# Mutating a nanobody against a bacterial carrier domain-containing protein

Target, a bacterial carrier domain-containing protein: MEMTDASRKVLNIFESVTSNTGLTGEMKLKEIIQDSLSLMKIIVAIENEFNIFLDDIDFIALYNLDIQGFIHYAKIR

Starting nanobody, numbered sequentially along the chain rather than by an antibody scheme: QVQLVESGGGVVQPGRSLRLSCAASGSISSIIIMGWYRQAPGKQRELVASIAVSDGDTNYADSVKGRFTISRDNSKNTMYLQMNSLKPEDTAVYYCYAVVGHFRGGILTRVTRYWGQGTQVTVSS

The predicted pose of the binder on its target:
């Protein structure tokens, strides 16, 4: 995964919400997120960080993405 | 169906404080997140703060960290935004919002968002 300021901010959010360190873009959401509320907390943190709203969220589809896939889903640059 | 009513806006001098309230009614048991956004004329909306209903976990925009505090009173189904050290750039219409969760088998599958009508905050000398 390309390490831009935006992708670093996304990784920091995932690490903070999941209490992990050293996360990479290749890590699967279903392997690092233990429950659906944590995923929503990540989404809210992302929305606040990038000042966006993620509408029409398919949570089951999101669980099957890696972090890099999530960045593309949310259209973060 | 969720209805949201904001209150507490007004005109204040720079450096002063205001407290906004958002009262939720209707099908409120499924609300999982409440929060605030703001919009000034001619500007893009800005997400300000949010709070998770289950554990009170909060999130803030960088522009308000350390000055604004979001909180919730479960007994009144009311969310608050305490705004301290107000600046002219905080001038905007403030809207509350709520996120309703939809679960299947205990798993969150979709969300629906609701927005209030807004309350004006003006910070001017």
């Amino acid at each position: 995964m390309e390490m831009t300021d935006a992708s670093r901010k996304v990784l920091n959010i995932f690490e903070s919400v999941t209490s992990n360190t050293g996360l990479t873009g290749e890590m699967k959401l279903k392997e690092i997120i233990q429950d659906s509320l944590s995923l929503m907390k990540i989404i809210v943190a992302i929305e606040n960080e990038f000042n966006i709203f993620l509408d029409d969220i398919d949570f089951i589809a999101l669980y099957n993405l890696d972090i890099q896939g999530f960045i593309h889903y949310a259209k973060i640059r | 169906q969720v209805q949201l009513v904001e209150s507490g806006g007004g005109v204040v001098q720079p450096g002063r404080s205001l407290r906004l309230s958002c009262a939720a009614s209707g099908s409120i048991s499924s609300i999982i997140i409440m929060g605030w956004y703001r919009q000034a004329p001619g500007k893009q909306r800005e997400l300000v703060a949010s709070i998770a209903v289950s554990d009170g976990d909060t999130n803030y925009a960088d522009s308000v960290k350390g000055r604004f505090t979001i909180s919730r009173d479960n007994s009144k189904n009311t969310m608050y935004l305490q705004m301290n050290s107000l600046k002219p750039e905080d001038t905007a219409v403030y809207y509350c919002y709520a996120v309703v969760g939809h679960f299947r088998g205990g798993i969150l599958t979709r969300v629906t968002r609701y927005w209030g009508q807004g309350t004006q905050v003006t910070v001017s000398s």

All the structures here, and every gain, loss or tie in binding, are computed rather than measured.

## Candidate 1: S50R

With S50R, predicted binding went down. Ser50 in CDR2 had only grazed the target's Val44 and Asn48, whereas arginine packed against Val44 and formed a salt bridge with Glu47. However, the nanobody's framework residues Arg45 and Leu47 lost their backbone hydrogen bonds to target Asn51, and Leu47 came off Glu47. The long side chain may have disturbed more than it added. The starting design remained the parent.

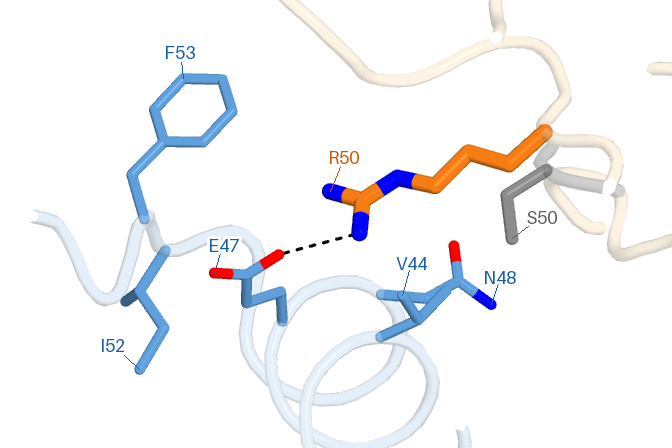
S50R near target Val44, Glu47 and Asn48, with the old side chain in gray, the new one in orange and target residues in blue. Dashes in these pictures mark polar contacts in a single prediction; the discussion ignores those that don't recur across predictions.

## Candidate 2: L108E

The mutation L108E, in CDR3, brought a large decline in predicted binding. Leucine had packed against target Ser36 and Phe59, with a backbone hydrogen bond to Ser36. Glutamate still touched both and hydrogen-bonded to Ser36, but farther along the loop Arg113 lost its bond to the backbone of target Leu54. A charge beside the Phe59 ring was plausibly costly to shield from water.

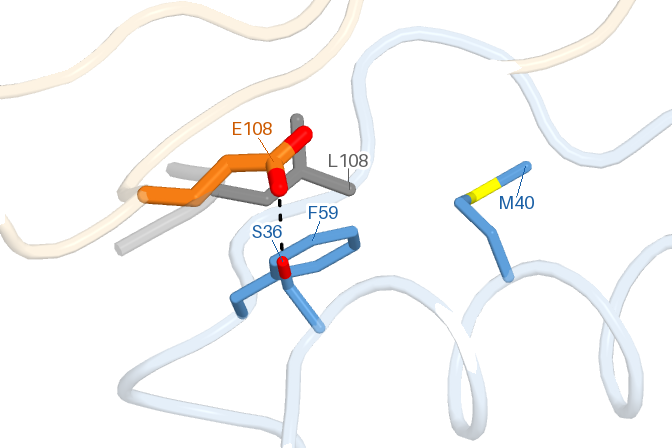
L108E beside target Ser36, Met40 and Phe59.

## Candidate 3: L108F and T109L

Together, L108F and T109L seemed to hurt binding badly in the model. Phe108 still lay against target Ser36 and Phe59, and Leu109 against Ile60. Missing were the backbone hydrogen bond from position 108 to Ser36 and the main-chain pairing of position 109 with Phe59. The bulkier pair probably shifted the loop, though neither mutation could be singled out.

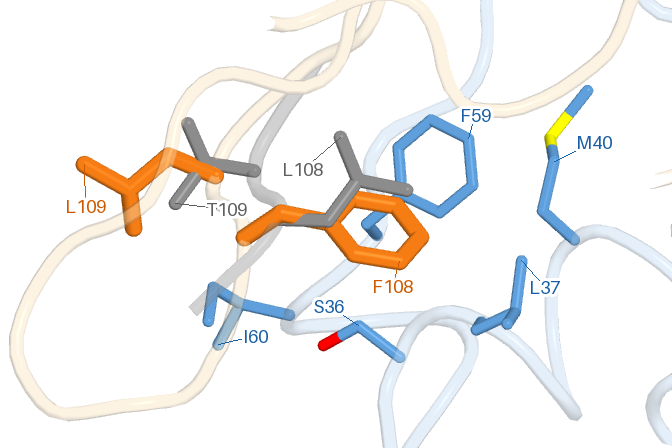
L108F and T109L near target Ser36, Phe59 and Ile60.

## Candidate 4: V111F

Predicted affinity after V111F came out higher. Valine at this CDR3 position had packed only against target Phe59, while phenylalanine also reached Met40 and Ile57. The nanobody's Val99 picked up Met40 as well, and its Tyr60 gained a backbone hydrogen bond to target Asn48. The ring appeared to fill a hydrophobic patch that valine was too short to span. This candidate became the parent.

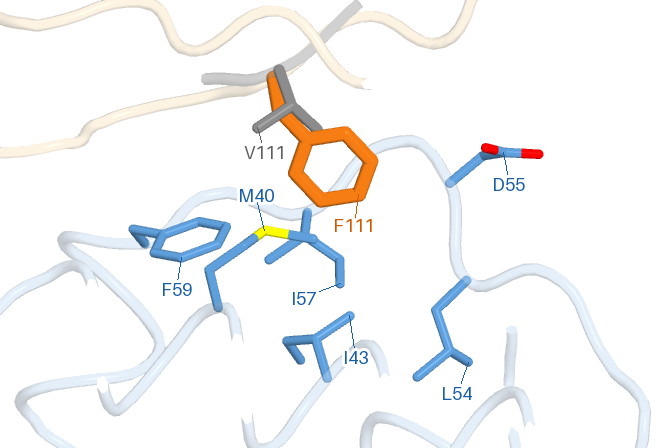
V111F among target Met40, Ile57 and Phe59.

## Candidate 5: L108P and R110K

With L108P and R110K, computed binding fell sharply. Proline, which has no backbone NH to donate, lost Leu108's hydrogen bond to target Ser36 and its contact with Met40. Arg110 had only brushed target residues Ile57 to Phe59, and lysine made no steady contact. Between the two, Thr109 lost both its main-chain bond to target Phe59 and its packing on Ile60. A distorted loop would account for this, but the mutations were not separated.

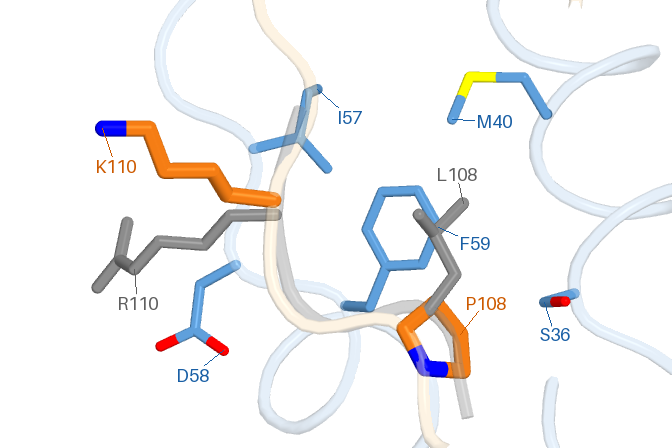
L108P and R110K near target Ser36, Met40, Ile57, Asp58 and Phe59.

## Candidate 6: I32L and I107A

Introducing I32L and I107A left predicted binding about the same. In CDR1, leucine packed against target Met40 just as isoleucine had. In CDR3, residue 107 hardly reached target Ser36 with either side chain, so trimming it presumably gave up little. The V111F design stayed the parent.

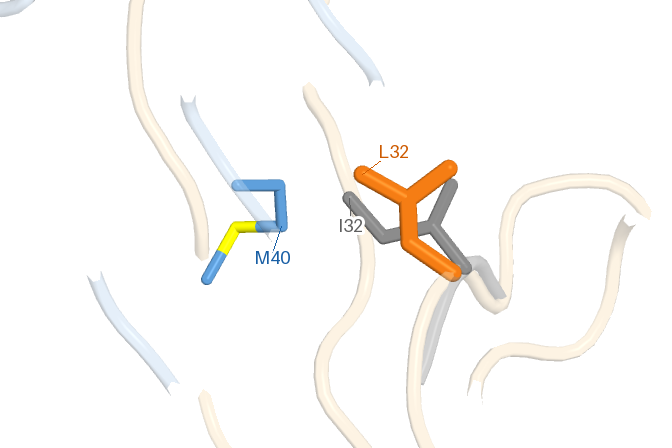
I32L against target Met40.

## Candidate 7: R113K

R113K appeared to be very damaging to modelled binding. Arg113 in CDR3 had formed salt bridges with target Glu47 and Asp55, packed against Phe53 and hydrogen-bonded to the Leu54 backbone. Lysine kept only the salt bridges, and framework Tyr37 also lost target Phe53. Charge alone was apparently insufficient: arginine's flat guanidinium group can lie against a ring and donate hydrogen bonds in several directions, which lysine's amine does less well.

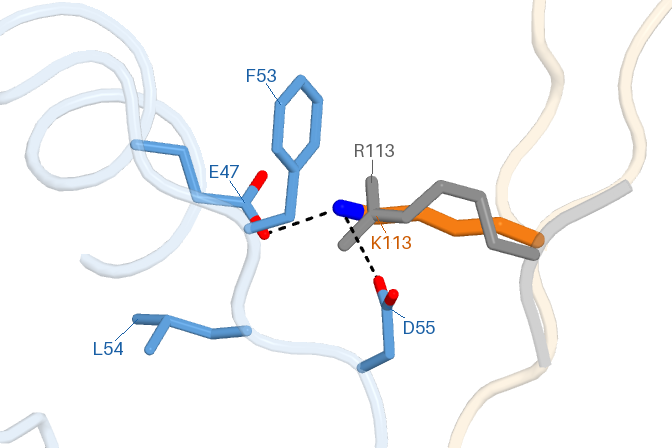
R113K among target Glu47, Phe53, Leu54 and Asp55.

## Candidate 8: R113N

Affinity following R113N was predicted to be far lower. No reliable bound pose emerged, so there were no new contacts to inspect. Asparagine is short and neutral, and presumably could not reproduce arginine's links to target Glu47, Asp55 and the Leu54 backbone.

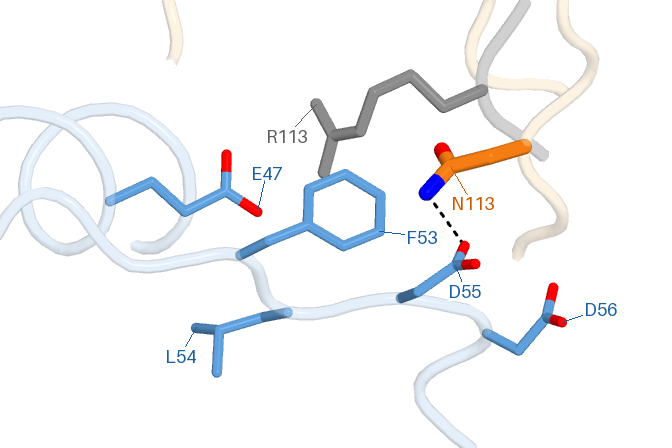
R113N with target Glu47, Phe53, Leu54 and Asp55.

## Candidate 9: S50Y and R113L

With S50Y and R113L, predicted binding dropped steeply, and again the complex could not be placed with confidence. Leucine has neither the charge nor the side-chain donors that Arg113 had offered the target, which could have been enough to explain the drop. Tyrosine added bulk where Ser50 had just skimmed target Val44, but its own effect remained unknown.

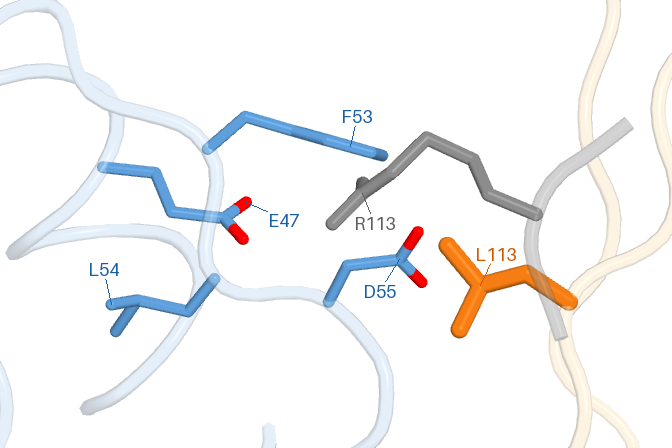
R113L with target Glu47, Phe53, Leu54 and Asp55.

## Candidate 10: A52V and V99W

The pair A52V and V99W produced an improvement in computed binding. In CDR2, valine packed against target Lys41, which alanine had scarcely reached. In CDR3, tryptophan kept Val99's contact with target Met40 and added Ile57.

The rest of CDR3 adjusted too. Phe111 gained a main-chain hydrogen bond with target Ile57 and packing on Ser36, and Arg110 formed a salt bridge with Asp56, while Leu108 gave up its packing on Ser36 and Phe59. Fuller nonpolar packing may have helped, but neither mutation could take the credit alone. Both were carried into the new parent.

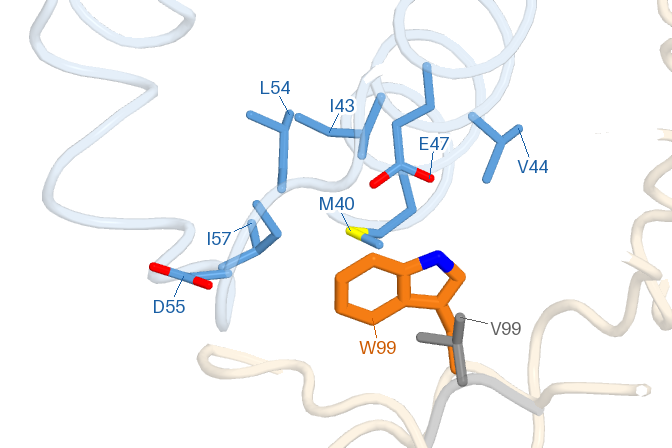
V99W near target Met40, Val44 and Ile57.

## Candidate 11: T109S and F111N

T109S with F111N seemed to weaken predicted binding greatly. Serine preserved the main-chain bond to target Phe59 but, lacking threonine's methyl group, lost Ile60. Asn111 hydrogen-bonded to the backbone of target Asp56 and Ile57 and packed against Ile57 and Phe59, but lost the ring's contacts with Ser36 and Met40. Arg113 also let go of the target's Leu54 backbone. Both mutations removed nonpolar surface, and the new hydrogen bonds apparently did not compensate.

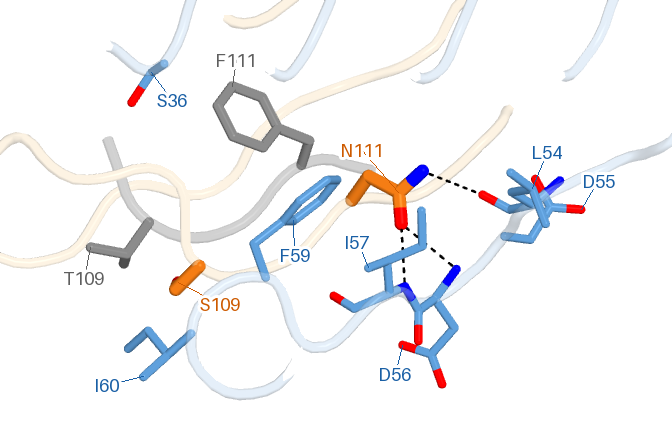
F111N and T109S near target Asp56, Ile57, Phe59 and Ile60.

## Candidate 12: F111I

After F111I, the expected affinity was lower. Isoleucine retained target Met40, Ile57 and the main-chain bond to Ile57, and exchanged Ser36 for Phe59. The nanobody's Ile32 lost target Met40, while its Asp57 gained a salt bridge to Lys41. With so much preserved, the contacts gave no clear cause. As with the original valine, a branched side chain may have filled the site less well than a ring.

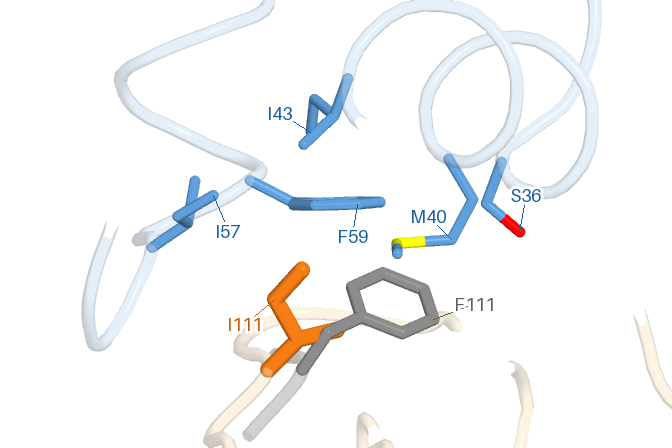
F111I among target Ser36, Met40, Ile57 and Phe59.

## Candidate 13: W99I

With W99I, predicted binding stayed roughly level. Isoleucine held on to target Met40 but lost Ile57. The Arg110 salt bridge to target Asp56 and the Phe111 main-chain bond to Ile57 disappeared, while nanobody Leu47, Asp57 and Leu108 gained packing on target Asn51, Lys41 and Met40, respectively. These changes may have offset one another, and tryptophan did not look essential. The parent kept Trp99.

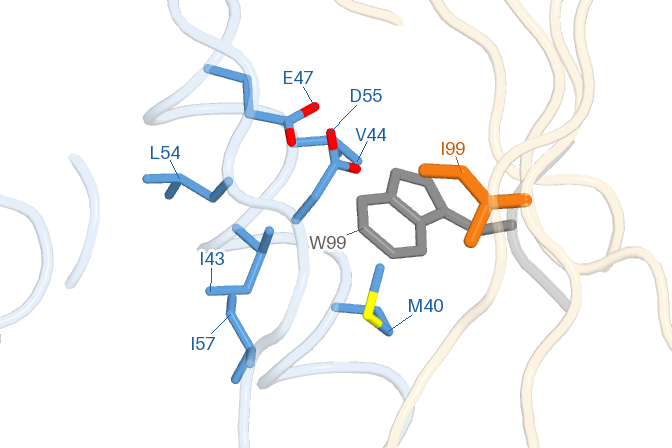
W99I near target Met40, Val44 and Ile57.

## Candidate 14: F111L and R113Y

Combining F111L and R113Y led to a steep decline in modelled binding. Leu111 made the same contacts that isoleucine had, touching target Met40, Ile57 and Phe59 but not Ser36. Tyr113 packed against target Phe53 but gave up the Glu47 salt bridge and the bond to the Leu54 backbone. Earlier replacements at each position had fared worse than the parent, so both mutations probably contributed.

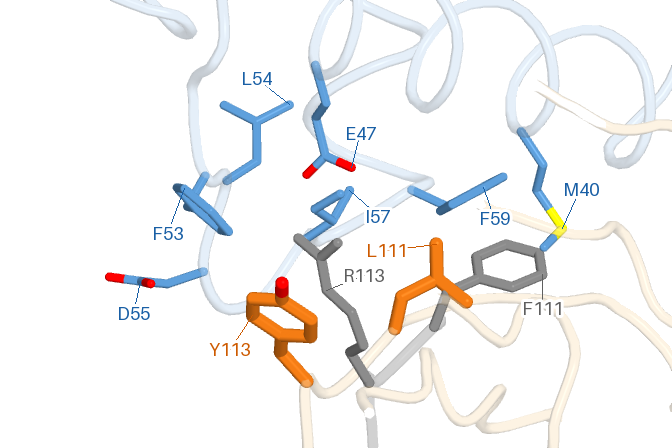
F111L and R113Y near target Met40, Glu47, Phe53, Leu54, Ile57 and Phe59.

## Candidate 15: R110Y

R110Y seemed to help binding in the prediction. Arg110 had offered a salt bridge to target Asp56. Tyrosine hydrogen-bonded to the same aspartate and packed along Asp56, Ile57 and Asp58, while neighbouring Thr109 gained packing on target Phe59. An exposed salt bridge is often worth little, and a ring lying along the target loop while keeping a polar link was plausibly the better fit. This became the parent.

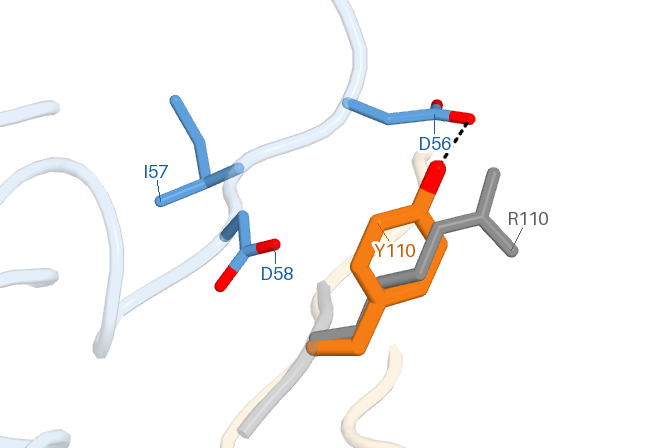
R110Y alongside target Asp56, Ile57 and Asp58.

## Candidate 16: T109I and R113L

Computed affinity following T109I and R113L was much lower, and no dependable pose was found. In the parent, Thr109 had paired with the target's Phe59 backbone and packed against Phe59 and Ile60, while Arg113 held Glu47 and Leu54. Since losing that arginine had been costly every time, the result said little about isoleucine at 109.

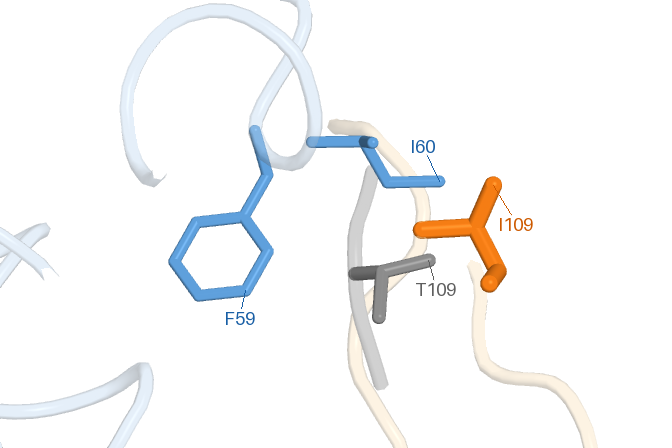
T109I beside target Phe59 and Ile60.

## Candidate 17: I33L

With I33L, predicted binding went down. Ile33 in CDR1 had touched both Met40 and Val44 on the target helix, whereas leucine reached only Val44. The two side chains are the same size, so the position of the branch probably determined whether Met40 was covered.

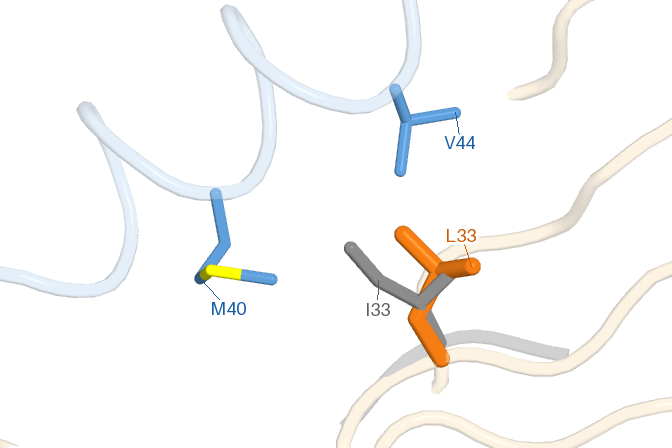
I33L against target Met40 and Val44.

## Candidate 18: S54G

The mutation S54G made no appreciable difference to predicted binding. Ser54 in CDR2 had been in only marginal contact with target Leu37, and glycine made no lasting contact. Nearby, the nanobody's Asp57 gained a salt bridge to target Lys41, with no evident benefit. The mutation was not carried forward.

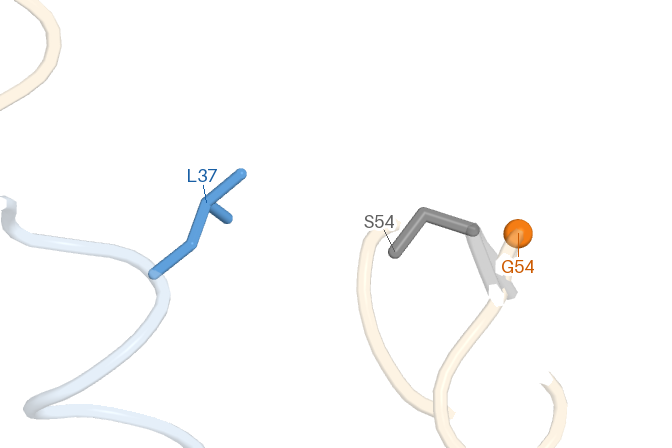
S54G near target Leu37.

## What the predictions favor against this target

The best design was candidate 15, which carried A52V, V99W, R110Y and F111. Predicted binding was far better than for the starting nanobody, and the interface was modelled with confidence.

Final sequence: QVQLVESGGGVVQPGRSLRLSCAASGSISSIIIMGWYRQAPGKQRELVASIVVSDGDTNYADSVKGRFTISRDNSKNTMYLQMNSLKPEDTAVYYCYAWVGHFRGGILTYFTRYWGQGTQVTVSS

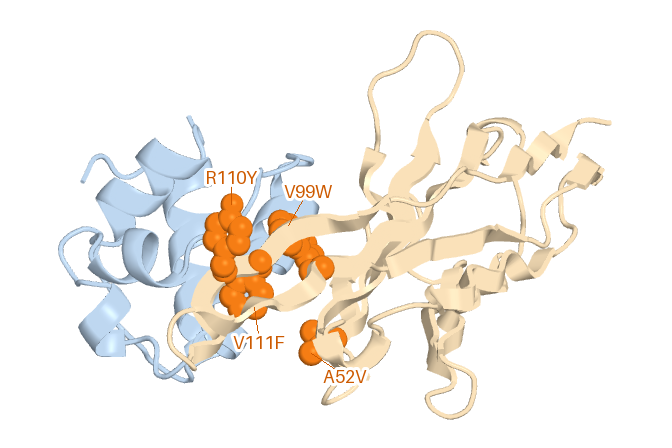
The final complex, with the target in pale blue, the nanobody in pale orange and the side chains that differ from the start as orange spheres.

The predictions favored hydrophobic cover over target Met40, Val44 and Ile57. On the nanobody, that meant phenylalanine at 111 over valine or isoleucine, and isoleucine at 33 over leucine. Position 99 accepted tryptophan or isoleucine, alongside Val52 against target Lys41.

Along the target loop from Phe53 to Asp58, they favored side chains that combine a flat face with hydrogen bonding. Tyrosine suited nanobody position 110. Arginine at 113 linked target Glu47 to the Leu54 backbone, and every candidate that replaced it fared far worse, even with lysine.

They also favored preserving the CDR3 backbone bonds from Leu108 to target Ser36 and from Thr109 to Phe59, and the framework contacts of Arg45 and Leu47 around target Asn51 and Phe53. Nanobody positions 32, 54 and 107 tolerated the mutations tried. The changes to avoid, on these predictions, were glutamate at 108, arginine at 50, and combinations that disrupted the backbone pairing of CDR3 or stripped its nonpolar surface.